The surface that this nanobody covers on its target, a bacterial glutaredoxin family protein, runs from the loop holding the first active-site cysteine, past a cluster of acidic residues, to a small greasy patch beside an arginine. Glutaredoxins use such cysteines for thiol-disulfide exchange. Structures and rankings alike are computed: they say how good each interface is predicted to be, and no experiment stands behind them.

Target sequence: MLMLTLTLFHTDGCHLCEQAWALVEQAGLAGRTRRCDILDDADWLEAYRVRIPVVRDEAGRELGWPFTLAELQAWLAARE

Starting nanobody sequence: QVQLQESGGGLVQAGGSLRLSCAASGRTFSINVMGWFRQAPGKEREFVAAIWLGSGKTYDADSVKGRFAISRDNAKNTVYLQMNSLKPEDTAVYYCAAIEFHEDEYTFRLDVYWGQGTQVTVSS

Predicted complex (target, then binder):
């Protein structure tokens, strides 16, 4: 079963976060990706404030910006 | 280079109200967001509320939604937290935060400036 749930850590006003979301959309992953604004949670703010956007899977693997569509797809394919 | 001064904390009975203030000084023109976090003894600091200084858009933690309201003054260098229907579990040190965004071609990060905190104690 390929139940994929991703999280994109972002904040409103982050242009690089908009670019990362566009890649998520191009990969066909928008319906499986939750966008979490790091300003909404103190733990997210502490963890991600110096490195958004970040994509995280349910296993806790993270892909940090910058990345290309190919890198996003390769990162997903490396799941085990 | 950004200094934050909180005020308005104190002791209040459950069901009461309190208004916190945070005045920013220094290089405040680059601050994008101001807000409030709180930390109870033995717990991690948690988000309470924030306001985007440009648009006035606000964000509230679920635990305080409907009871607390963040606002700002006309000069956009002071924010307020109106705290209504206070409960003993709201007891904490409340910290003001100012958040500055930094973005270049490849990176985005936030700098967070913290106040020294103001104690709020809610007795039953």
């Amino acid at each position: 079963m390929l139940m994929l749930t991703l999280t994109l850590f972002h904040t409103d006003g982050c242009h690089l976060c908009e670019q990362a979301w566009a890649l998520v959309e191009q990969a066909g992953l928008a319906g499986r990706t939750r966008r979490c604004d790091i300003l909404d949670d103190a733990d997210w703010l502490e963890a991600y404030r110096v490195r958004i956007p970040v994509v995280r899977d349910e296993a806790g693997r993270e892909l940090g910006w910058p990345f290309t569509l190919a890198e996003l797809q390769a990162w997903l394919a490396a799941r085990e | 280079q950004v200094q934050l001064q909180e005020s308005g904390g104190g002791l209040v009975q459950a069901g009461g109200s309190l208004r916190l203030s945070c005045a920013a000084s220094g290089r405040t023109f680059s601050i994008n967001v101001m807000g409030w976090f709180r930390q109870a003894p033995g717990k991690e600091r948690e988000f309470v509320a924030a306001i985007w200084l440009g648009s006035g858009k606000t964000y509230d933690a679920d635990s305080v939604k409907g009871r607390f309201a963040i606002s700002r003054d006309n000069a956009k260098n002071t924010v307020y937290l109106q705290m209504n229907s206070l409960k003993p579990e709201d007891t904490a040190v409340y910290y003001c935060a100012a958040i500055e965004f930094h973005e270049d071609e490849y990176t985005f990060r936030l700098d967070v400036y913290w106040g020294q905190g103001t104690q709020v104690t809610v007795s039953s």

In the starting model, the third binder loop (CDR3) does most of the work. Binder E103 hydrogen-bonds to target H15 and to the backbone of H15 and L16. Binder F108 sits against target T11, C14 and I52, binder R109 against V50, and binder L110 against L45 and R49, with backbone hydrogen bonding to R49 as well. From CDR2, binder W52 covers target D12. Framework residues F37 and F47 of the binder add contacts with target A42, L45 and D40, while binder E44 lies near target D43, a pairing of like charges. This design is the first template, and each round is compared with the template current at that point.

Round 1 makes the CDR3 mutation E103V, which ranks worse than the template. The template's E103 bonds to target H15 and to the backbone of H15 and L16, and also rests against both residues. The variant has no reliable modelled placement, so what V103 does instead cannot be read. A likely reason for the drop is that valine has no polar group with which to replace those hydrogen bonds. The template stays.

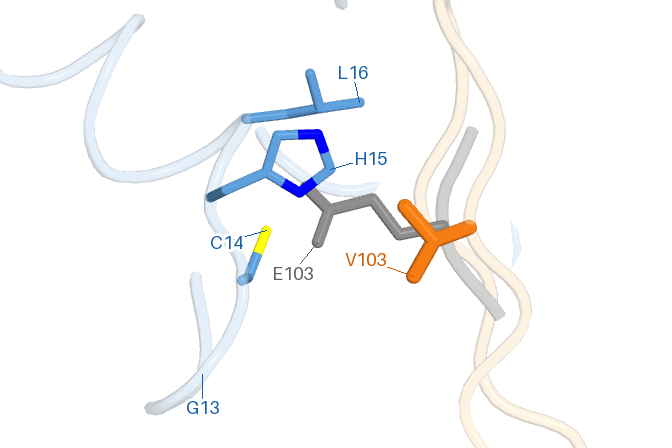
Close-up of E103V, with the old side chain in gray, the new one in orange and target residues G13, C14, H15 and L16 in blue. The close-ups each come from a single predicted structure, whose polar contacts are dashed; the description keeps to bonds found in a majority of the models.

Round 2 combines T107Y+L110I in CDR3, and the pair underperforms the template in silico. T107 has only marginal contact with target L16, whereas L110 nestles against L45 and R49 and shares backbone hydrogen bonds with R49. The variant's pose is too uncertain to show which of these survive. Isoleucine is as greasy as leucine but branches differently, so shape may matter at 110, though the bulkier Y107 could equally be at fault. The template is unchanged.

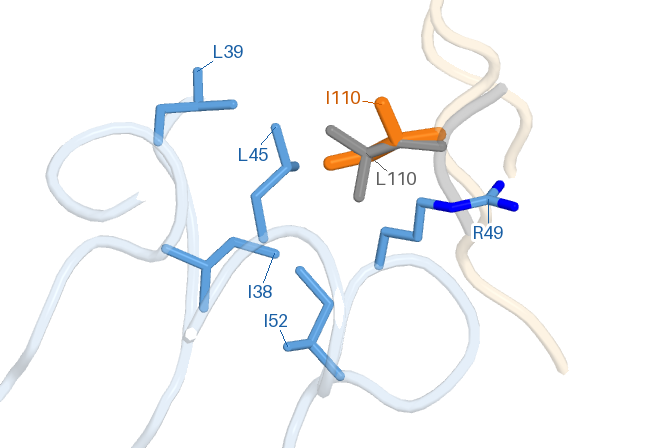
Close-up of L110I, with target residues I38, L39, L45, R49 and I52.

Round 3 joins two neighbors in CDR3, E103V+D104Y, and the prediction puts the result level with the template. V103 keeps a contact with target H15 but loses the hydrogen bonds of E103, and Y104 grazes H15 and L16 where D104 grazed only L16. Elsewhere, binder F108 gains contact with G13, and L110 with I38 and I52. These extra nonpolar contacts may offset the lost polar ones, which would explain why V103 costs less here than alone. A tie does not displace the template.

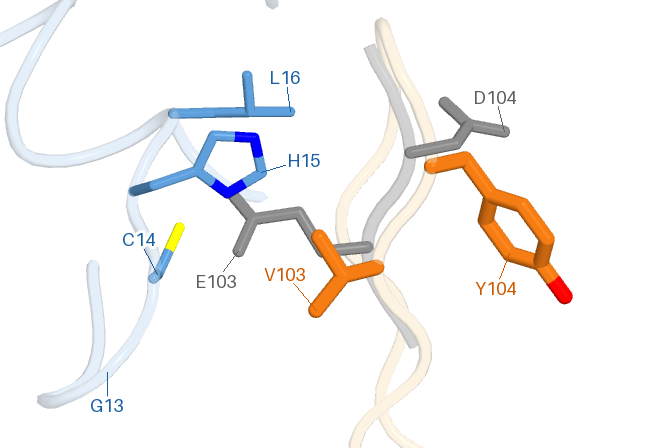
Close-up of E103V+D104Y, with target residues G13, C14, H15 and L16.

Round 4 makes the CDR2 mutation Y59F, and the calculation sees essentially no difference. Both side chains are aromatic and of similar size, and both only brush target D12. The mutation removes a hydroxyl that has no listed hydrogen bond in this template, which fits the neutral result. The template carries on as before.

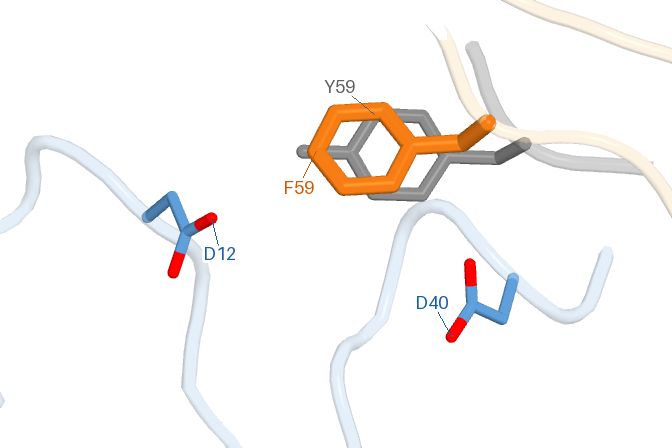
Close-up of Y59F, with target residues D12 and D40.

Round 5 pairs E105D+L110F in CDR3, and this version is disfavored by the calculation. E105 makes slight contact with target L16 and keeps its negative charge as aspartate, only on a shorter side chain. L110 is the more deeply engaged position, set against L45 and R49, and phenylalanine may be too large for that spot. Without a dependable pose or a separate test of each mutation, the blame cannot be assigned. The template stays in place.

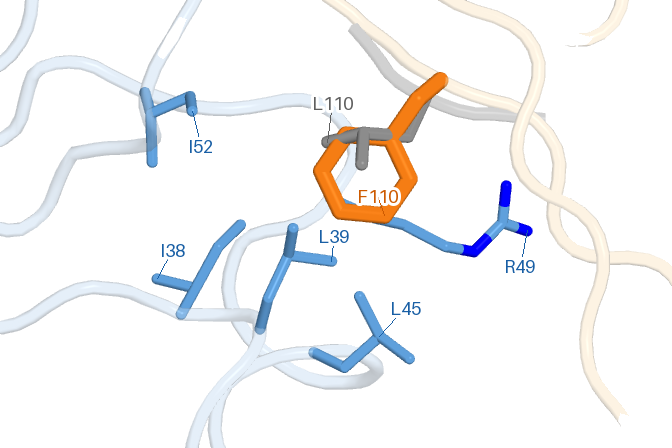
Close-up of L110F, with target residues I38, L39, L45, R49 and I52.

Round 6 changes CDR2 through W52L, and the variant ties with the template. W52 lies over target D12, and the smaller L52 only skims it. Neither side chain offers a charge or a hydrogen bond to this acidic residue in the model, so giving up the indole's bulk may cost little. The tryptophan remains in the template.

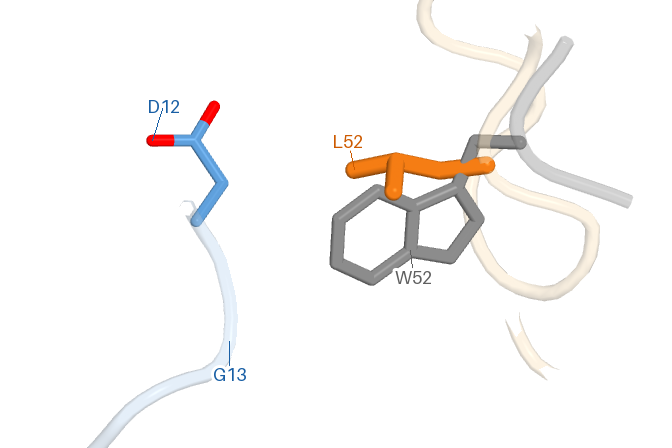
Close-up of W52L, with target residues D12 and G13.

Round 7 introduces I99N+F101Y in CDR3 and ranks far worse than the template. Both original residues touch the target only lightly, I99 at L39 and F101 at T11 and D12. The size of the loss is therefore more than their contacts would suggest, and the variant has no trustworthy pose to consult. One possible factor is the polar asparagine placed near greasy L39, but the two mutations are not separated. The template is kept.

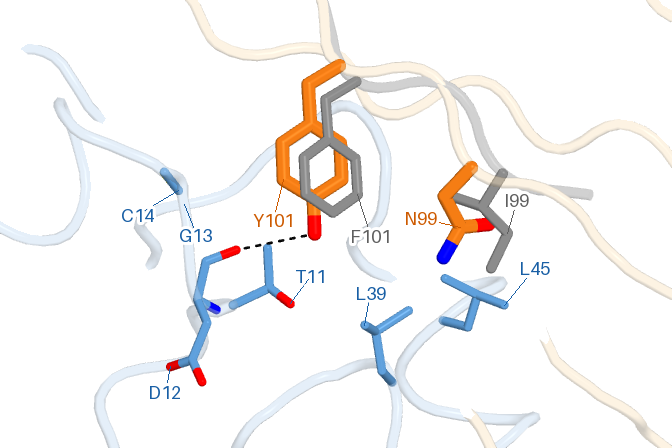
Close-up of I99N+F101Y, with target residues T11, D12, G13, C14, L39 and L45.

Round 8 tests W52L+D104T, spanning CDR2 and CDR3, and its predicted rank is about that of the template. L52 again makes only light contact with target D12, and T104 stays as loosely placed near L16 as D104 was. Binder L110 picks up a contact with I52. Since position 104 lies at the margin of the interface in both models, trading its charge for a small polar group plausibly matters little. The design carried forward does not change.

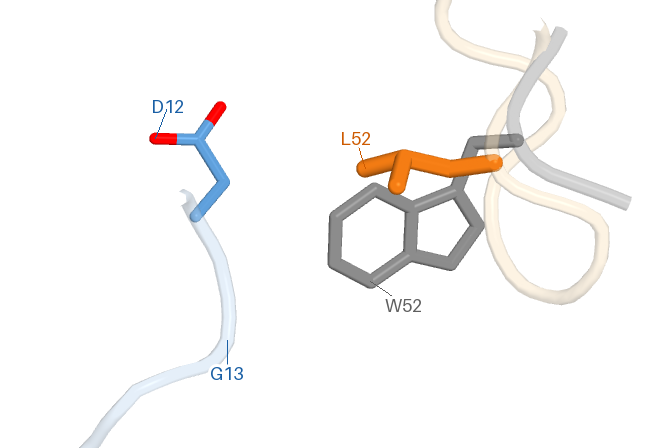
Close-up of W52L, as it appears in W52L+D104T, with target residues D12 and G13.

Round 9 makes the single CDR3 mutation L110D, which is predicted to weaken binding by a wide margin. The leucine's nonpolar side chain lies against target L45 and R49. Aspartate puts a charge there, and although R49 carries the opposite charge, that does not rescue the design. The likeliest reading is that a charged group suits the greasy side of this pocket poorly. With no confident model of the variant, the fate of the backbone bonds to R49 is unknown. The template keeps L110.

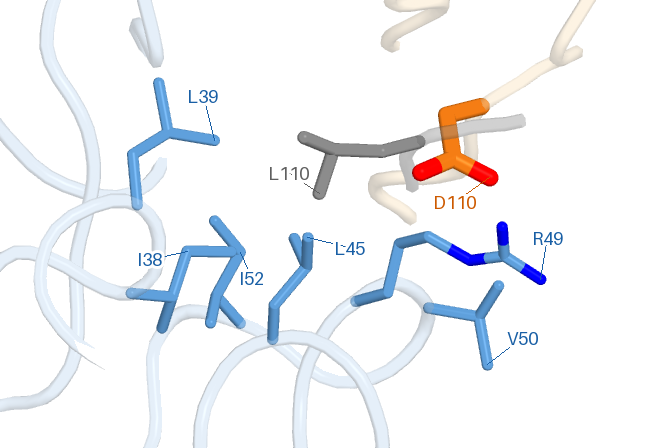
Close-up of L110D, with target residues I38, L39, L45, R49, V50 and I52.

Round 10 combines K57L in CDR2 with R109V in CDR3, and the pair comes out ahead in the prediction. Position 57 has no steady target contact before or after. At 109, valine still rests on target V50, now as one small nonpolar side chain against another, a natural match. Around them, binder R45 gains contact with A42, F108 with G13, and L110 with I38. The gain belongs to the pair, since neither mutation is tested alone. This design becomes the new template.

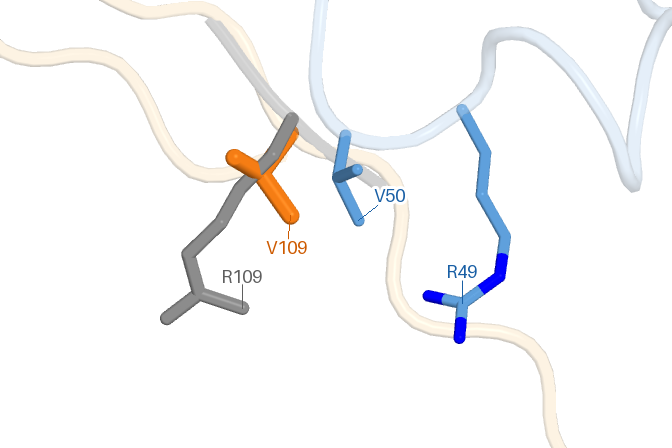
Close-up of R109V, with target residues R49 and V50.

Round 11 alters two CDR3 aromatics, Y106H+F108Y, and falls far behind the new template in the prediction. Y106 lies against target P66, and F108 fills a space lined by T11, G13, C14 and I52. Tyrosine adds a hydroxyl to a side chain in largely nonpolar surroundings, while histidine is a smaller, more polar ring than the one it replaces. Either change could hurt, and the variant's uncertain pose does not say which does. Both original aromatics stay in the template.

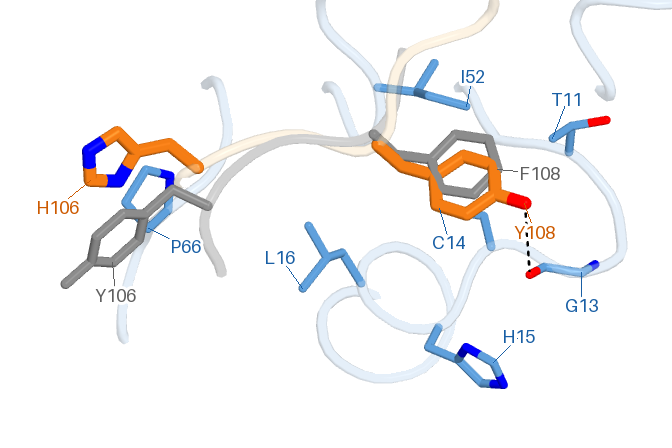
Close-up of Y106H+F108Y, with target residues T11, G13, C14, H15, L16, I52 and P66.

Round 12 brings in W52Y+T58I, both in CDR2, and the calculation favors the result over the template. Y52 hydrogen-bonds to target T11 and D37 and to the backbone of D12, and it also touches D12 and L39, where W52 met D12 alone. Position 58 has no steady contact in either model, and binder R45 loses its contact with A42. Tyrosine's ability to hydrogen-bond beside acidic residues probably helps, though a contribution from I58 cannot be excluded. The double mutant is now the template.

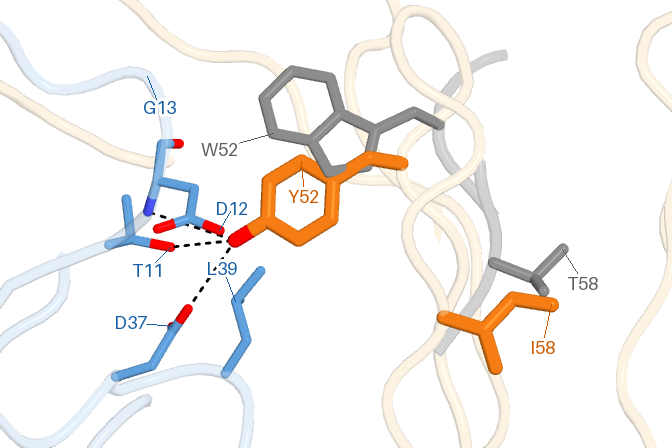
Close-up of W52Y+T58I, with target residues T11, D12, G13, D37 and L39.

Round 13 applies Y52E+F108G, one mutation in CDR2 and one in CDR3, and ranks far worse. Y52 supplies the hydrogen bonds to target T11, D37 and D12 just described, and F108 fills the space between T11, G13, C14 and I52. Glutamate would bring negative charge toward D12 and D37, and glycine has no side chain to fill anything. Both are plausible causes, but they arrive together and the pose is unreliable. The template stands.

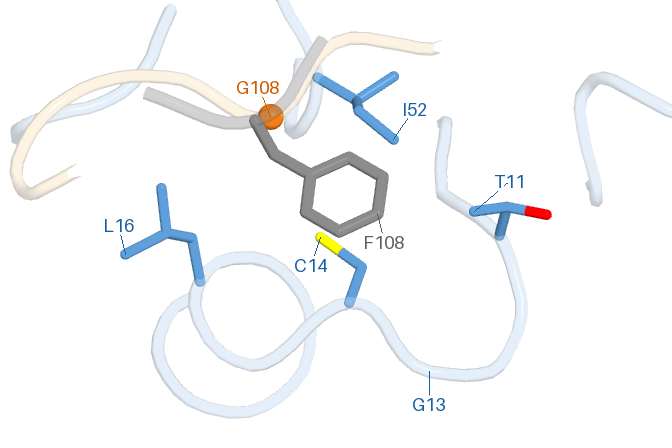
Close-up of F108G, with target residues T11, G13, C14, L16 and I52.

Round 14 changes adjacent CDR3 residues, D104I+E105Y, and the variant is strongly disfavored by the calculation. D104 and E105 both lie at the edge of target L16, and their replacements hold no steady contact at all. Binder E103 also loses its hydrogen bond to the backbone of L16. Replacing two acidic residues with large, less polar ones may unsettle this stretch of the loop, but the contacts show what is lost rather than why. The template remains as it was.

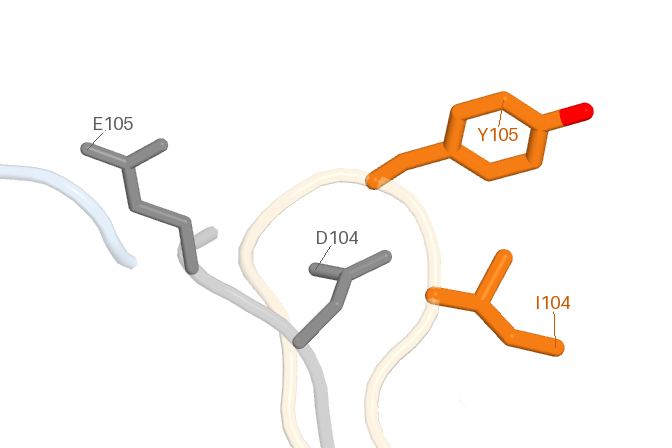
Close-up of D104I+E105Y, with the old binder laid onto the new pose and no target residue close enough to be drawn.

Round 15 makes the single CDR2 mutation Y52N, and it outperforms the template in silico. N52 hydrogen-bonds to target D12 but gives up the wider set of contacts that Y52 made with T11, D37 and L39. Binder Y59 now reaches L39, while L110 loses its contact there. A small, uncharged polar side chain is a reasonable partner for an aspartate, yet the shorter contact list does not fully account for the improvement. N52 enters the template.

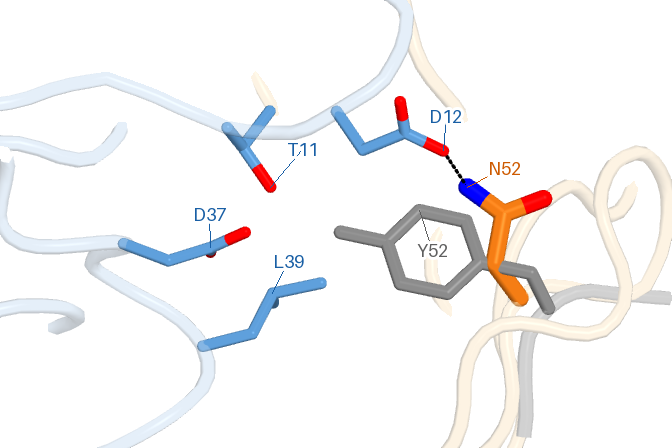
Close-up of Y52N, with target residues T11, D12, D37 and L39.

Round 16 places a positive charge in CDR3 with F101R, and it is predicted to weaken binding severely. R101 gains a hydrogen bond to the backbone of target D12, but the contact F101 made with T11 is gone. Binder L57 also loses D12, and Y59 loses both its hydrogen bond to and its contact with D37. The new bond apparently does not repay those losses, even though arginine's charge might seem suited to an acidic neighborhood. The template is not replaced.

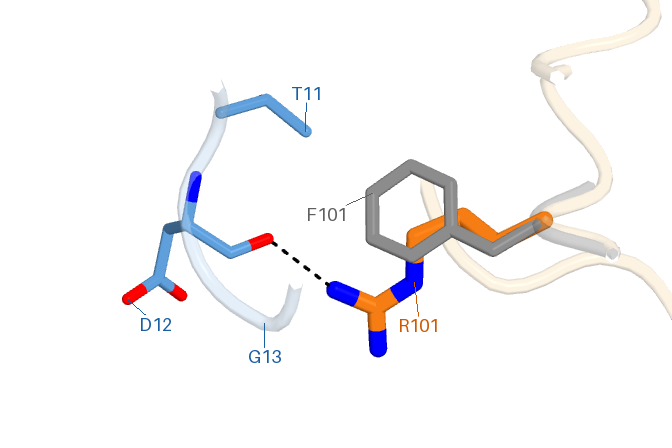
Close-up of F101R, with target residues T11, D12 and G13.

The best design overall is therefore the one from round 15, which carries W52N, K57L, T58I and R109V relative to the start. It ranks far better than the starting nanobody, although its modelled interface earns only moderate confidence.

Final nanobody sequence: QVQLQESGGGLVQAGGSLRLSCAASGRTFSINVMGWFRQAPGKEREFVAAINLGSGLIYDADSVKGRFAISRDNAKNTVYLQMNSLKPEDTAVYYCAAIEFHEDEYTFVLDVYWGQGTQVTVSS

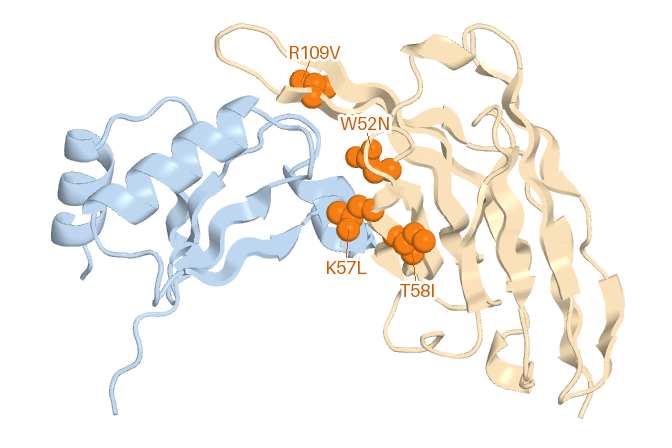
The whole final complex, with the target in pale blue, the binder in pale orange and the side chains that differ from the start as orange spheres.

Taken together, the predictions favor a binder whose CDR3 supplies mostly nonpolar contacts and whose CDR2 meets the acidic cluster with neutral polar groups. At 110, leucine is preferred beside target I38, R49 and I52: aspartate alone is heavily penalized, and isoleucine and phenylalanine fare worse in combinations. Phenylalanine is the best residue seen at 108, next to T11, G13, C14 and I52, and Y106 covers P66, but their replacements were tested only in pairs. F101 deserves keeping, since arginine alone is costly there. Valine suits 109 against V50, with the caveat that it arrived together with K57L.

At 103, glutamate is favored for its hydrogen bonds to H15 and the backbone of L16. Valine does worse alone, though it breaks even alongside D104Y. Position 104 tolerates threonine or tyrosine in the pairs tested, while D104I+E105Y does badly.

At 52, near D12, asparagine ranks best. Tryptophan and leucine are interchangeable in the starting design, and glutamate appears only in a failing pair, so an added acid here is a risk rather than a proven fault. Y59 hydrogen-bonds to D37 in the final model, so the earlier neutral result for phenylalanine may no longer hold. The main things to avoid, as far as these predictions go, are charge at 101 or 110 and the loss of the aromatic residues that line the cysteine loop.